A helical minibinder against a cytochrome c domain protein

The starting design was a 70-residue minibinder that laid its third helix across loops and a helical stretch of its target, a cytochrome c domain-containing protein from Burkholderiaceae. All structures and binding changes here came from a computer model's assessment of each variant's interface, and none was measured.

Target sequence: MKIRLNSFALAGVLLAGTMGAASGAPADATTTASANVPSFDNAQVAHGKSLYSSACAKCHGASLQGMAGPALSGPAFAPTGHSHLTIGGIYKYMSSNMPADRPGQMKDQEYADIMAFLLYSNGYRPKATKLTADMARTSSTPLVAGPGQ

Starting binder: QRVRKLRKRVRKIRKNGKFSPEARKALKALEKILKKLEKIEDDEESPDEIEDQLEFMELYVRQLEARLKQ

Co-folded model of the target and the binder:
Amino acid sequence: MKIRLNSFALAGVLLAGTMGAASGAPADATTTASANVPSFDNAQVAHGKSLYSSACAKCHGASLQGMAGPALSGPAFAPTGHSHLTIGGIYKYMSSNMPADRPGQMKDQEYADIMAFLLYSNGYRPKATKLTADMARTSSTPLVAGPGQ
Amino acid sequence: QRVRKLRKRVRKIRKNGKFSPEARKALKALEKILKKLEKIEDDEESPDEIEDQLEFMELYVRQLEARLKQ
């Protein structure tokens, strides 16, 4: 019988290595850098991007840079630090006054999907929970540059 | 009073700026919105809802003023 140095029973130490990496519950330390920003999901970002492209980009720019209308990304729209402009204020303004040629004529959830796209475009990441129109309209969270900016 | 100050700033932007036809339409739409908000402000209805929209209007006017300096 070969003396297999299968003392690589030390290879089963992979389990022990993972035990050392099991830091328990670090989730509290990594959560909620944007805890006050309402949740939105990936499907809303995709649908909001499509709606933005067809209804908004001609005035606000394909890259949200601003044209006839204001920039909807970057420090002129979402500054670092603090802002008096809230997500609810943006939603209410958009849902009442936009698109400029047919103001208020999109569905409430379509405005919420566009809001999700704006949040994503300003450095916020999607989560599992969908952004509803009511969540967007009632948010008092200031819009500042997200962590991905 | 905030709405009246914003309307004065927009009027100054129109007077001192040169804008494409699309930009002039956007400015007219902005003035219509401000006129509507001034009427609501005078009636003192739903001040919190107006206040939120006024922050967006302030941001827009600041972006327009910055363009005039270029």

At the center, binder Phe56 sat among target Pro70, Leu72, Leu85 and Tyr93. On one side, binder Asp52 formed a salt bridge with target Lys92. On the other, binder Tyr60, Gln63 and Arg67 hydrogen-bonded to the backbone of the target's loops. Each new design was made from the best so far, the incumbent, and compared with it.

The first design, S20D with I33V, left predicted binding about the same. Binder position 20 had no lasting contact with either side chain, and the smaller Val33 still rested against target Asn97, as isoleucine had. Neither swap was kept.

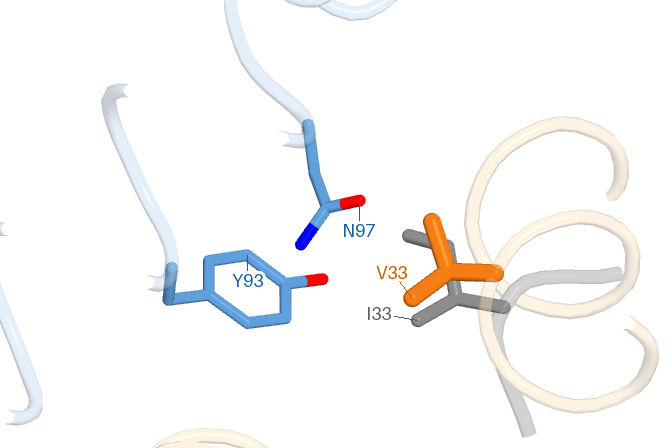
I33V near target Tyr93 and Asn97, with the old side chain in gray, the new one in orange and target residues in blue. The close-ups each come from a single predicted structure, whose polar contacts are dashed; some don't hold up in repeat predictions, and the text doesn't count them.

Q53Y with E55H was expected to hurt badly. Binder Gln53 had lain against target Lys92 and Tyr93 and hydrogen-bonded to Asn97, while binder Glu55 had touched target His84 and Leu85. Rings may have fitted poorly where flexible polar chains had been, but the variant could not be placed reliably, so its contacts were unknown.

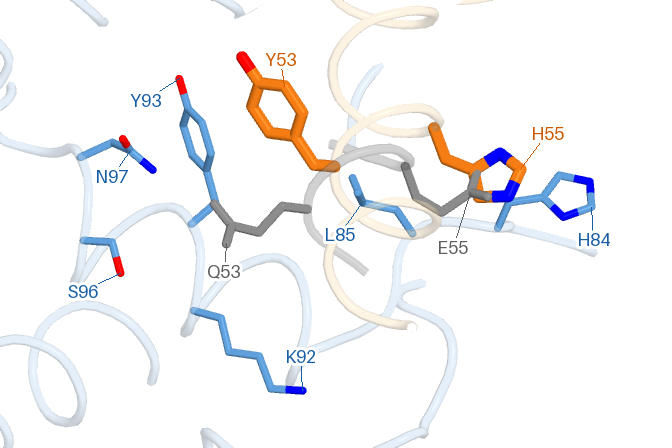
Q53Y and E55H with target His84, Leu85, Lys92, Tyr93 and Asn97.

With Q63M and R67S, predicted binding was far weaker. Binder Gln63 had bonded to the backbone of target Ala71 and Ala76, and binder Arg67 to that of target Met67 and Gly69. No trustworthy arrangement emerged, but methionine lacks glutamine's amide and serine lacks arginine's reach, so those bonds probably could not be replaced.

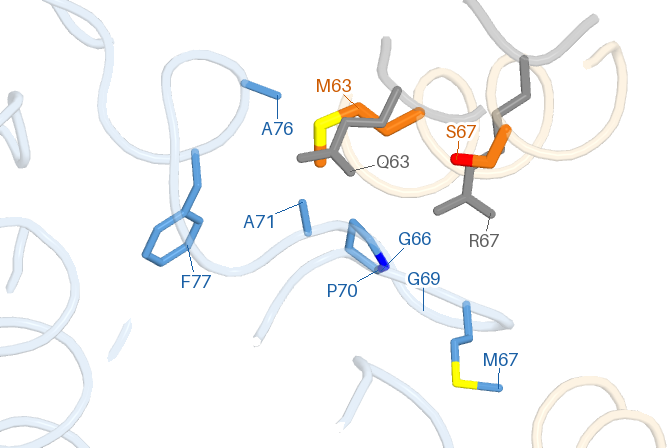
Q63M and R67S with target Met67, Gly69, Pro70, Ala71 and Ala76.

A23S with L64Y was expected to help, and this design became the incumbent. Binder Leu64 had made no sustained contact, whereas Tyr64 hydrogen-bonded to the backbone of target Ala68, a bond that binder Tyr60 gave up. Binder Ser23 only grazed the same loop. Farther off, binder Glu49 met target Lys92 and binder Asp52 left target Gly89. The tyrosine's long reach and hydroxyl offered a plausible explanation, although the swaps were not separated.

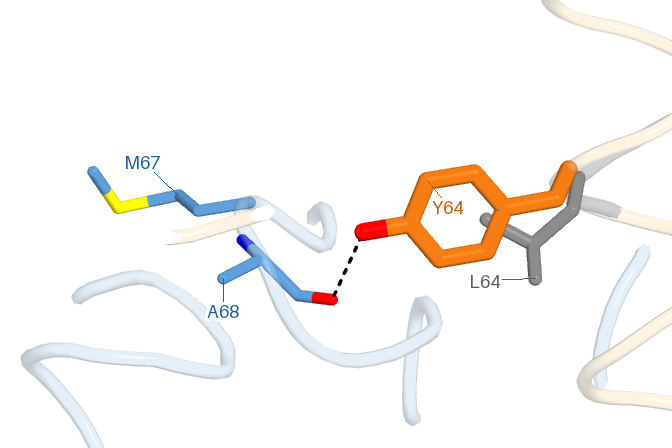
L64Y beside target Met67 and Ala68.

Pairing E22N with F56Y weakened predicted binding. Binder position 22 stayed at the fringe of target Ala68. Binder Tyr56 kept target Pro70, Leu85 and Tyr93 but lost Leu72 and Phe77, which the incumbent's phenylalanine had reached, and binder Arg67 lost its bond to target Gly69. A hydroxyl may have been unwelcome in so hydrophobic a patch.

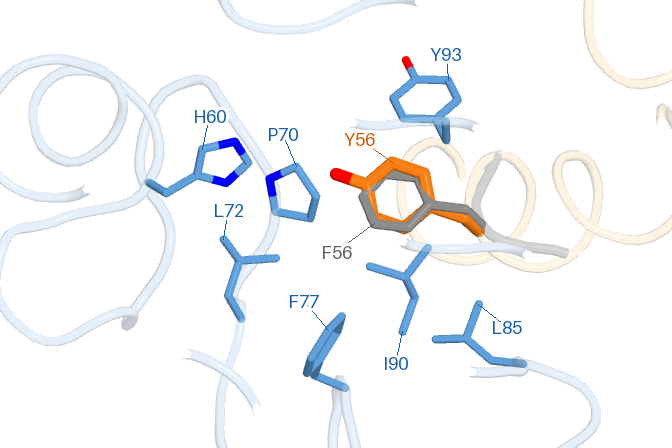
F56Y among target Pro70, Leu72, Phe77, Leu85 and Tyr93.

For E22G with Y64F, predicted binding was weaker. Binder position 22 again only skimmed target Ala68. Without the hydroxyl, binder Phe64 could not bond to that residue's backbone, and the bonds from binder Gln63 to target Ala76 and binder Arg67 to target Gly69 also went. This suggested that the hydroxyl steadied the polar network, though glycine could also have loosened the binder's second helix.

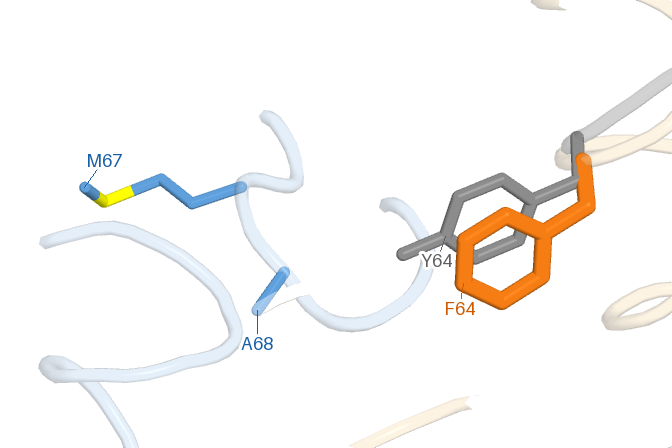
Y64F beside target Met67 and Ala68.

The single swap Y60Q strengthened predicted binding and was carried forward. Binder Tyr60 had by then only leaned on target Pro70. Gln60 kept that contact and also met target Tyr93, hydrogen-bonding to it. A slimmer, flexible chain apparently suited this spot well enough to offset the contacts lost between binder Ala26, Gln53 and Phe56 and target Ala68, Asn97 and Pro70, respectively.

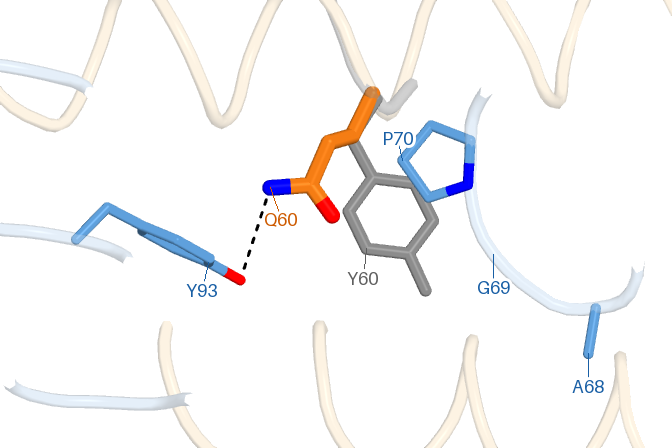
Y60Q with target Ala68, Gly69, Pro70 and Tyr93.

D48E was expected to make little difference, and the incumbent stayed. The swap lengthened an acidic binder side chain that had no regular contact with the target before or after.

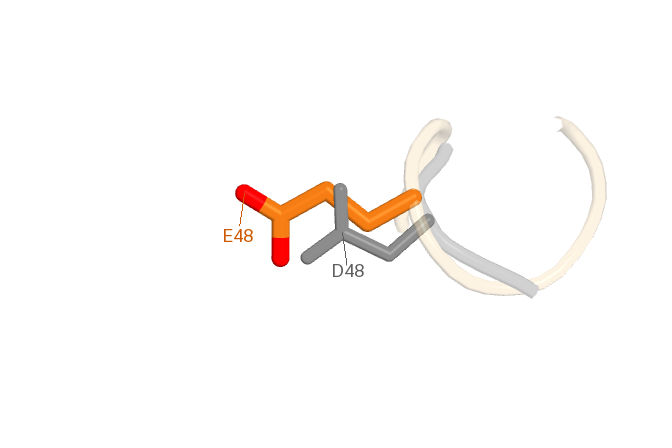
D48E, with no target residue near enough to draw.

S23A with P47I made predicted binding far stronger, giving a new incumbent. The restored binder Ala23 settled against target Ala68, which serine had only brushed, a natural pairing of small nonpolar groups. Binder Ile47, like the proline, made no lasting contact, but replacing proline may have adjusted the third helix. Binder Asp52 regained target Gly89 and binder Tyr64 reached target Pro70, while some contacts lapsed, including the hydrogen bond from binder Gln60 to target Tyr93. Neither swap could be credited alone.

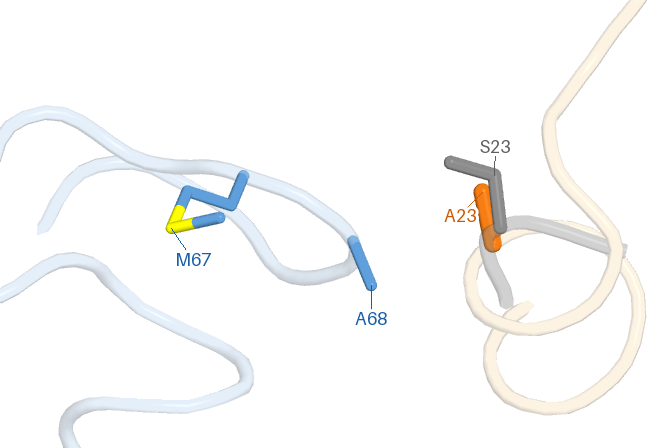
S23A beside target Met67 and Ala68.

After A26M and V61I, predicted binding was essentially unchanged, and neither swap was retained. Binder Ala26 had scarcely reached target Ala68, whereas Met26 spread over target Cys59, Ala68, Gly69 and Met98. Binder Leu30 also gained target Tyr93, and binder position 61 stayed out of the interface. The contacts did not explain why the extra packing brought no benefit.

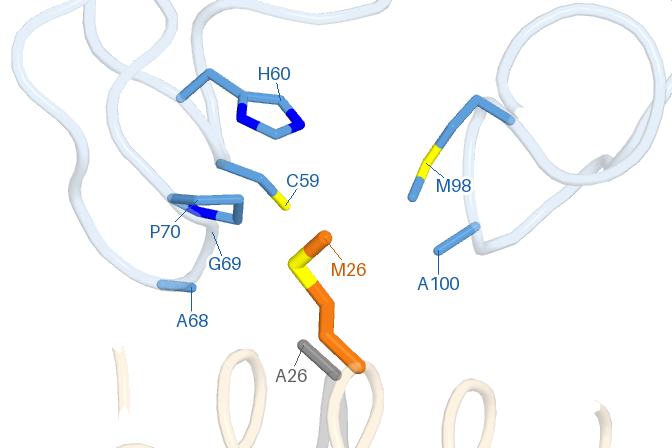
A26M with target Cys59, Ala68, Gly69 and Met98.

F56Y with Q63V was expected to hurt. This time binder Tyr56 kept the phenylalanine's partners, target Phe77, Leu85, Ile90 and Tyr93. Binder Val63, however, touched only target Pro70 and lacked glutamine's backbone bonds to Ala71 and Ala76. Packing by binder Ile33, Leu59 and Tyr64 also thinned. The missing amide seemed the likelier cause.

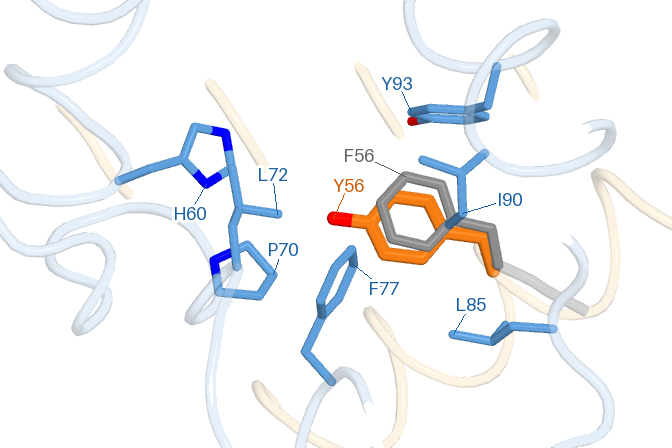
F56Y among target Phe77, Leu85, Ile90 and Tyr93.

The design carrying D52Q and E55D had much weaker predicted binding. Binder Gln52 exchanged aspartate's salt bridge with target Lys92 for hydrogen bonds to target His84 and Thr86. Binder Asp55 still touched target His84, but binder Gln53 came away from target Lys92 and Tyr93. The new bonds were apparently a poor substitute for the charge pair and the packing beside it.

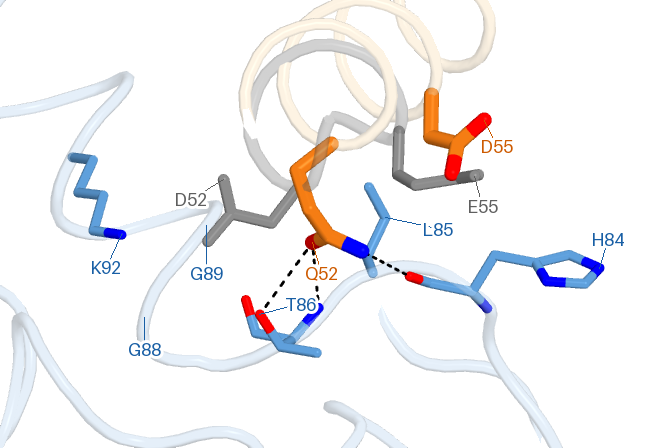
D52Q and E55D with target His84, Thr86, Gly89 and Lys92.

D52G with Q63E was expected to hurt greatly. Binder Gly52 had no side chain to pair with target Lys92. Binder Glu63 kept the backbone bond to target Ala71 but lost the one to Ala76, perhaps because a charged carboxylate only accepts hydrogen bonds, while an amide also donates them. Either change could have driven the loss.

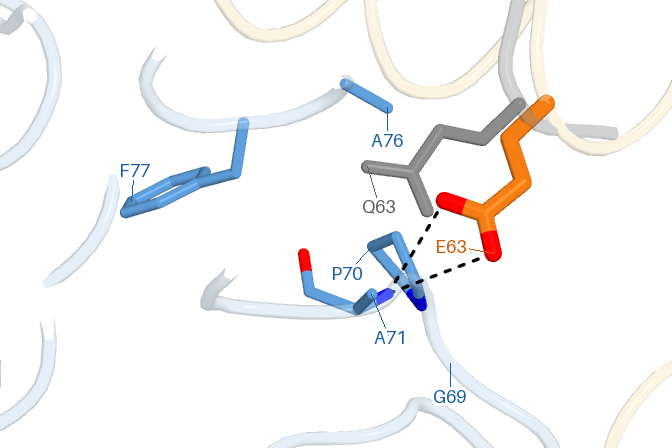
Q63E with target Pro70, Ala71 and Ala76.

With D48I and Q60E, predicted binding fell. Binder position 48 remained clear of the target. Binder Glu60 hydrogen-bonded to target Tyr93 but let go of target Pro70, as did binder Tyr64. A charge may have been costly between these rings, and the bond to the tyrosine was evidently no guarantee of improvement.

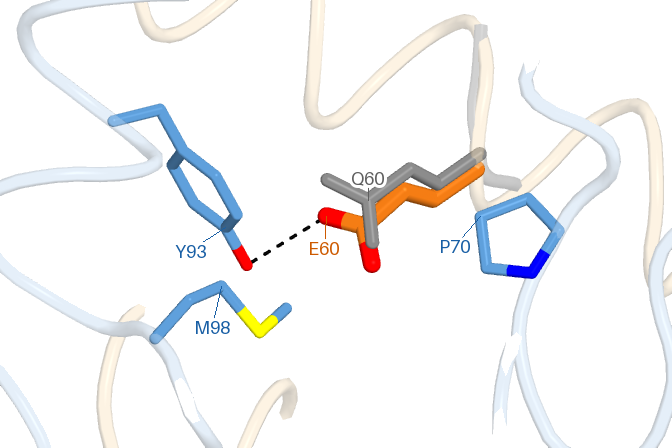
Q60E with target Pro70, Tyr93 and Met98.

Combining E55S and R67F sharply weakened predicted binding. Binder Ser55 kept glutamate's contact with target His84 and added a bond to its backbone. Binder Phe67, whose ring has no polar group, lost arginine's bonds to target Met67 and Gly69 and found no stable partner, which probably contributed to the drop.

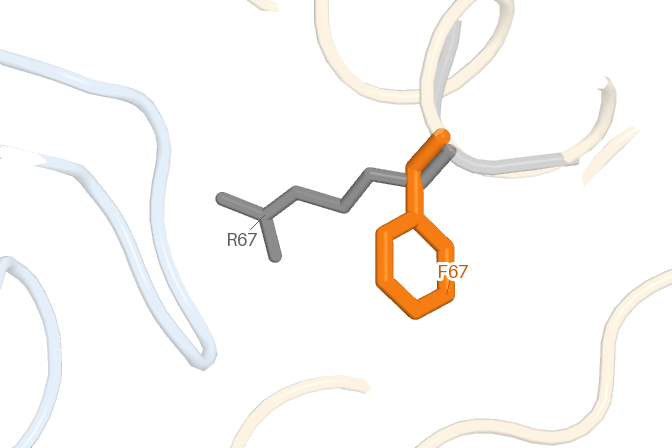
R67F with the old binder laid onto the new pose and no target residue near enough to draw.

Q63I, made alone, was expected to hurt severely. Binder Ile63 still touched target Pro70 but lost both packing and backbone bonds at target Ala71 and Ala76, while binder Gln60 and Tyr64 slipped off Pro70. This was the cleanest evidence for the glutamine's importance, most likely because exposed loop backbone needs a polar partner that a branched hydrocarbon cannot supply.

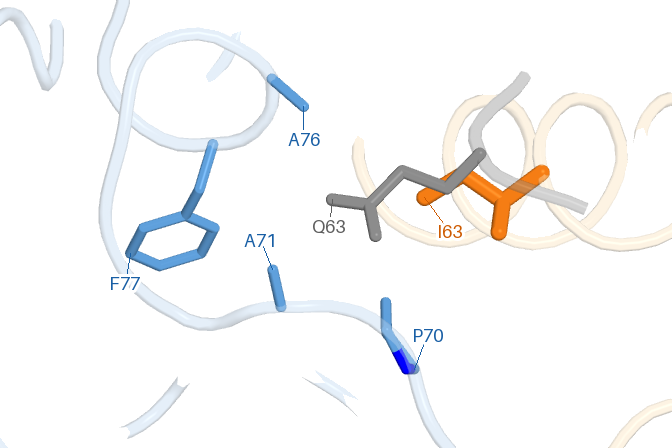
Q63I with target Pro70, Ala71, Ala76 and Phe77.

D48E with E49D had no appreciable effect on predicted binding, so the incumbent stood. Both swaps preserved charge at the binder's margin, where position 48 made no sustained contact and position 49 only brushed target Lys92 in either form.

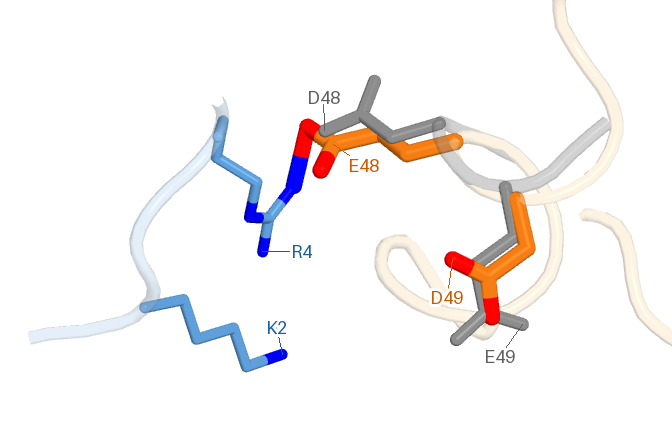
E49D and D48E with target Lys2 and Arg4.

Under Q53R and E55R, predicted binding was far weaker. Binder Arg53 lost glutamine's hold on target Lys92 and Tyr93, although binder Arg55 stayed against target His84 and bonded to its backbone. Added positive charge near the target's lysine may have been repulsive.

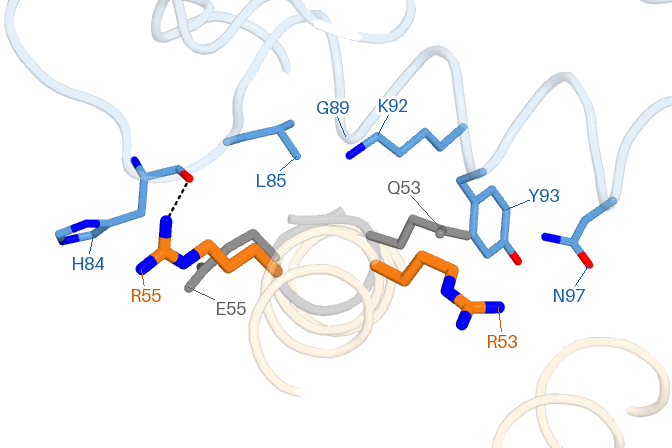
Q53R and E55R with target His84, Leu85, Lys92 and Tyr93.

R67F by itself was expected to hurt. Binder Phe67 again failed to engage the target, forfeiting arginine's backbone bonds to target Met67 and Gly69. The penalty was smaller than when E55S accompanied it, suggesting that removing binder Glu55 had added to that earlier loss.

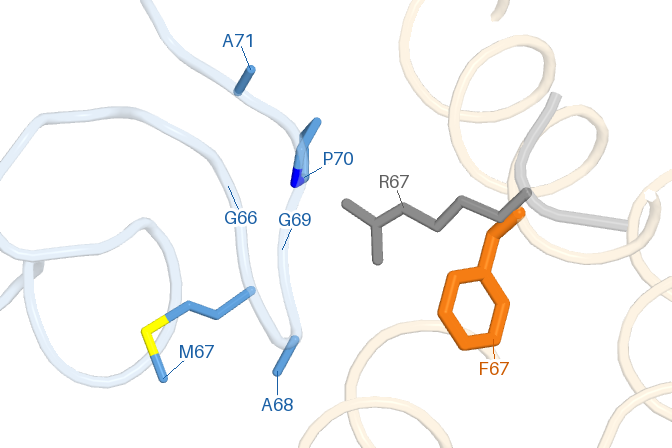
R67F with the target loop from Gly66 to Ala71.

The best design overall was the one produced by S23A and P47I. It differed from the start by P47I, Y60Q and L64Y, since position 23 had returned to alanine. Its predicted binding was far stronger than the starting design's, and its interface was modelled with confidence.

Final binder: QRVRKLRKRVRKIRKNGKFSPEARKALKALEKILKKLEKIEDDEESIDEIEDQLEFMELQVRQYEARLKQ

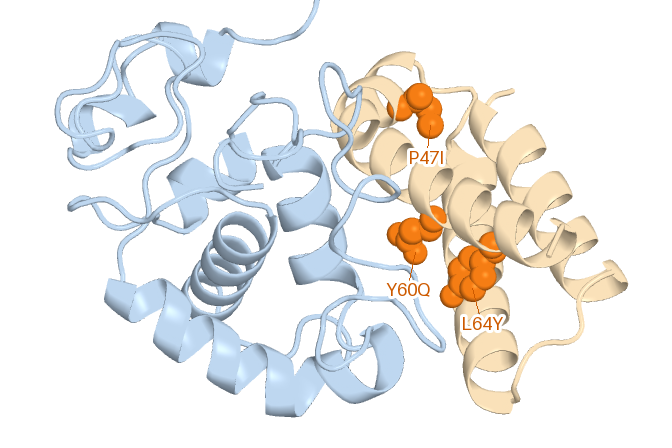
The whole final complex, with the target in pale blue, the binder in pale orange and side chains that differ from the start as orange spheres.

The predictions favored a helix with a hydrophobic middle and polar anchors on both sides. In the middle, binder Phe56, supported by Met57 and Leu59, covered target Phe77, Leu85, Ile90 and Tyr93, and neutral binder Gln60 spanned target Pro70 and Tyr93. Toward the loops, binder Gln63, Tyr64 and Arg67 supplied long side chains that could hydrogen-bond to backbone. On the other side, the favored designs kept binder Asp52 and Gln53 against target Lys92, and binder Glu55 beside target His84. Alanine at binder position 23 and isoleucine at 47 were favored as a pair.

The predictions argued most directly against hydrophobic replacements at binder positions 63 and 67. Paired swaps also cautioned against losing the acid at 52 or the hydroxyl at 64, placing rings or arginines at 53 and 55, adding a hydroxyl at 56, or putting a negative charge at 60 or 63. Extra bulk at 26 and conservative swaps at the margins brought no predicted gain.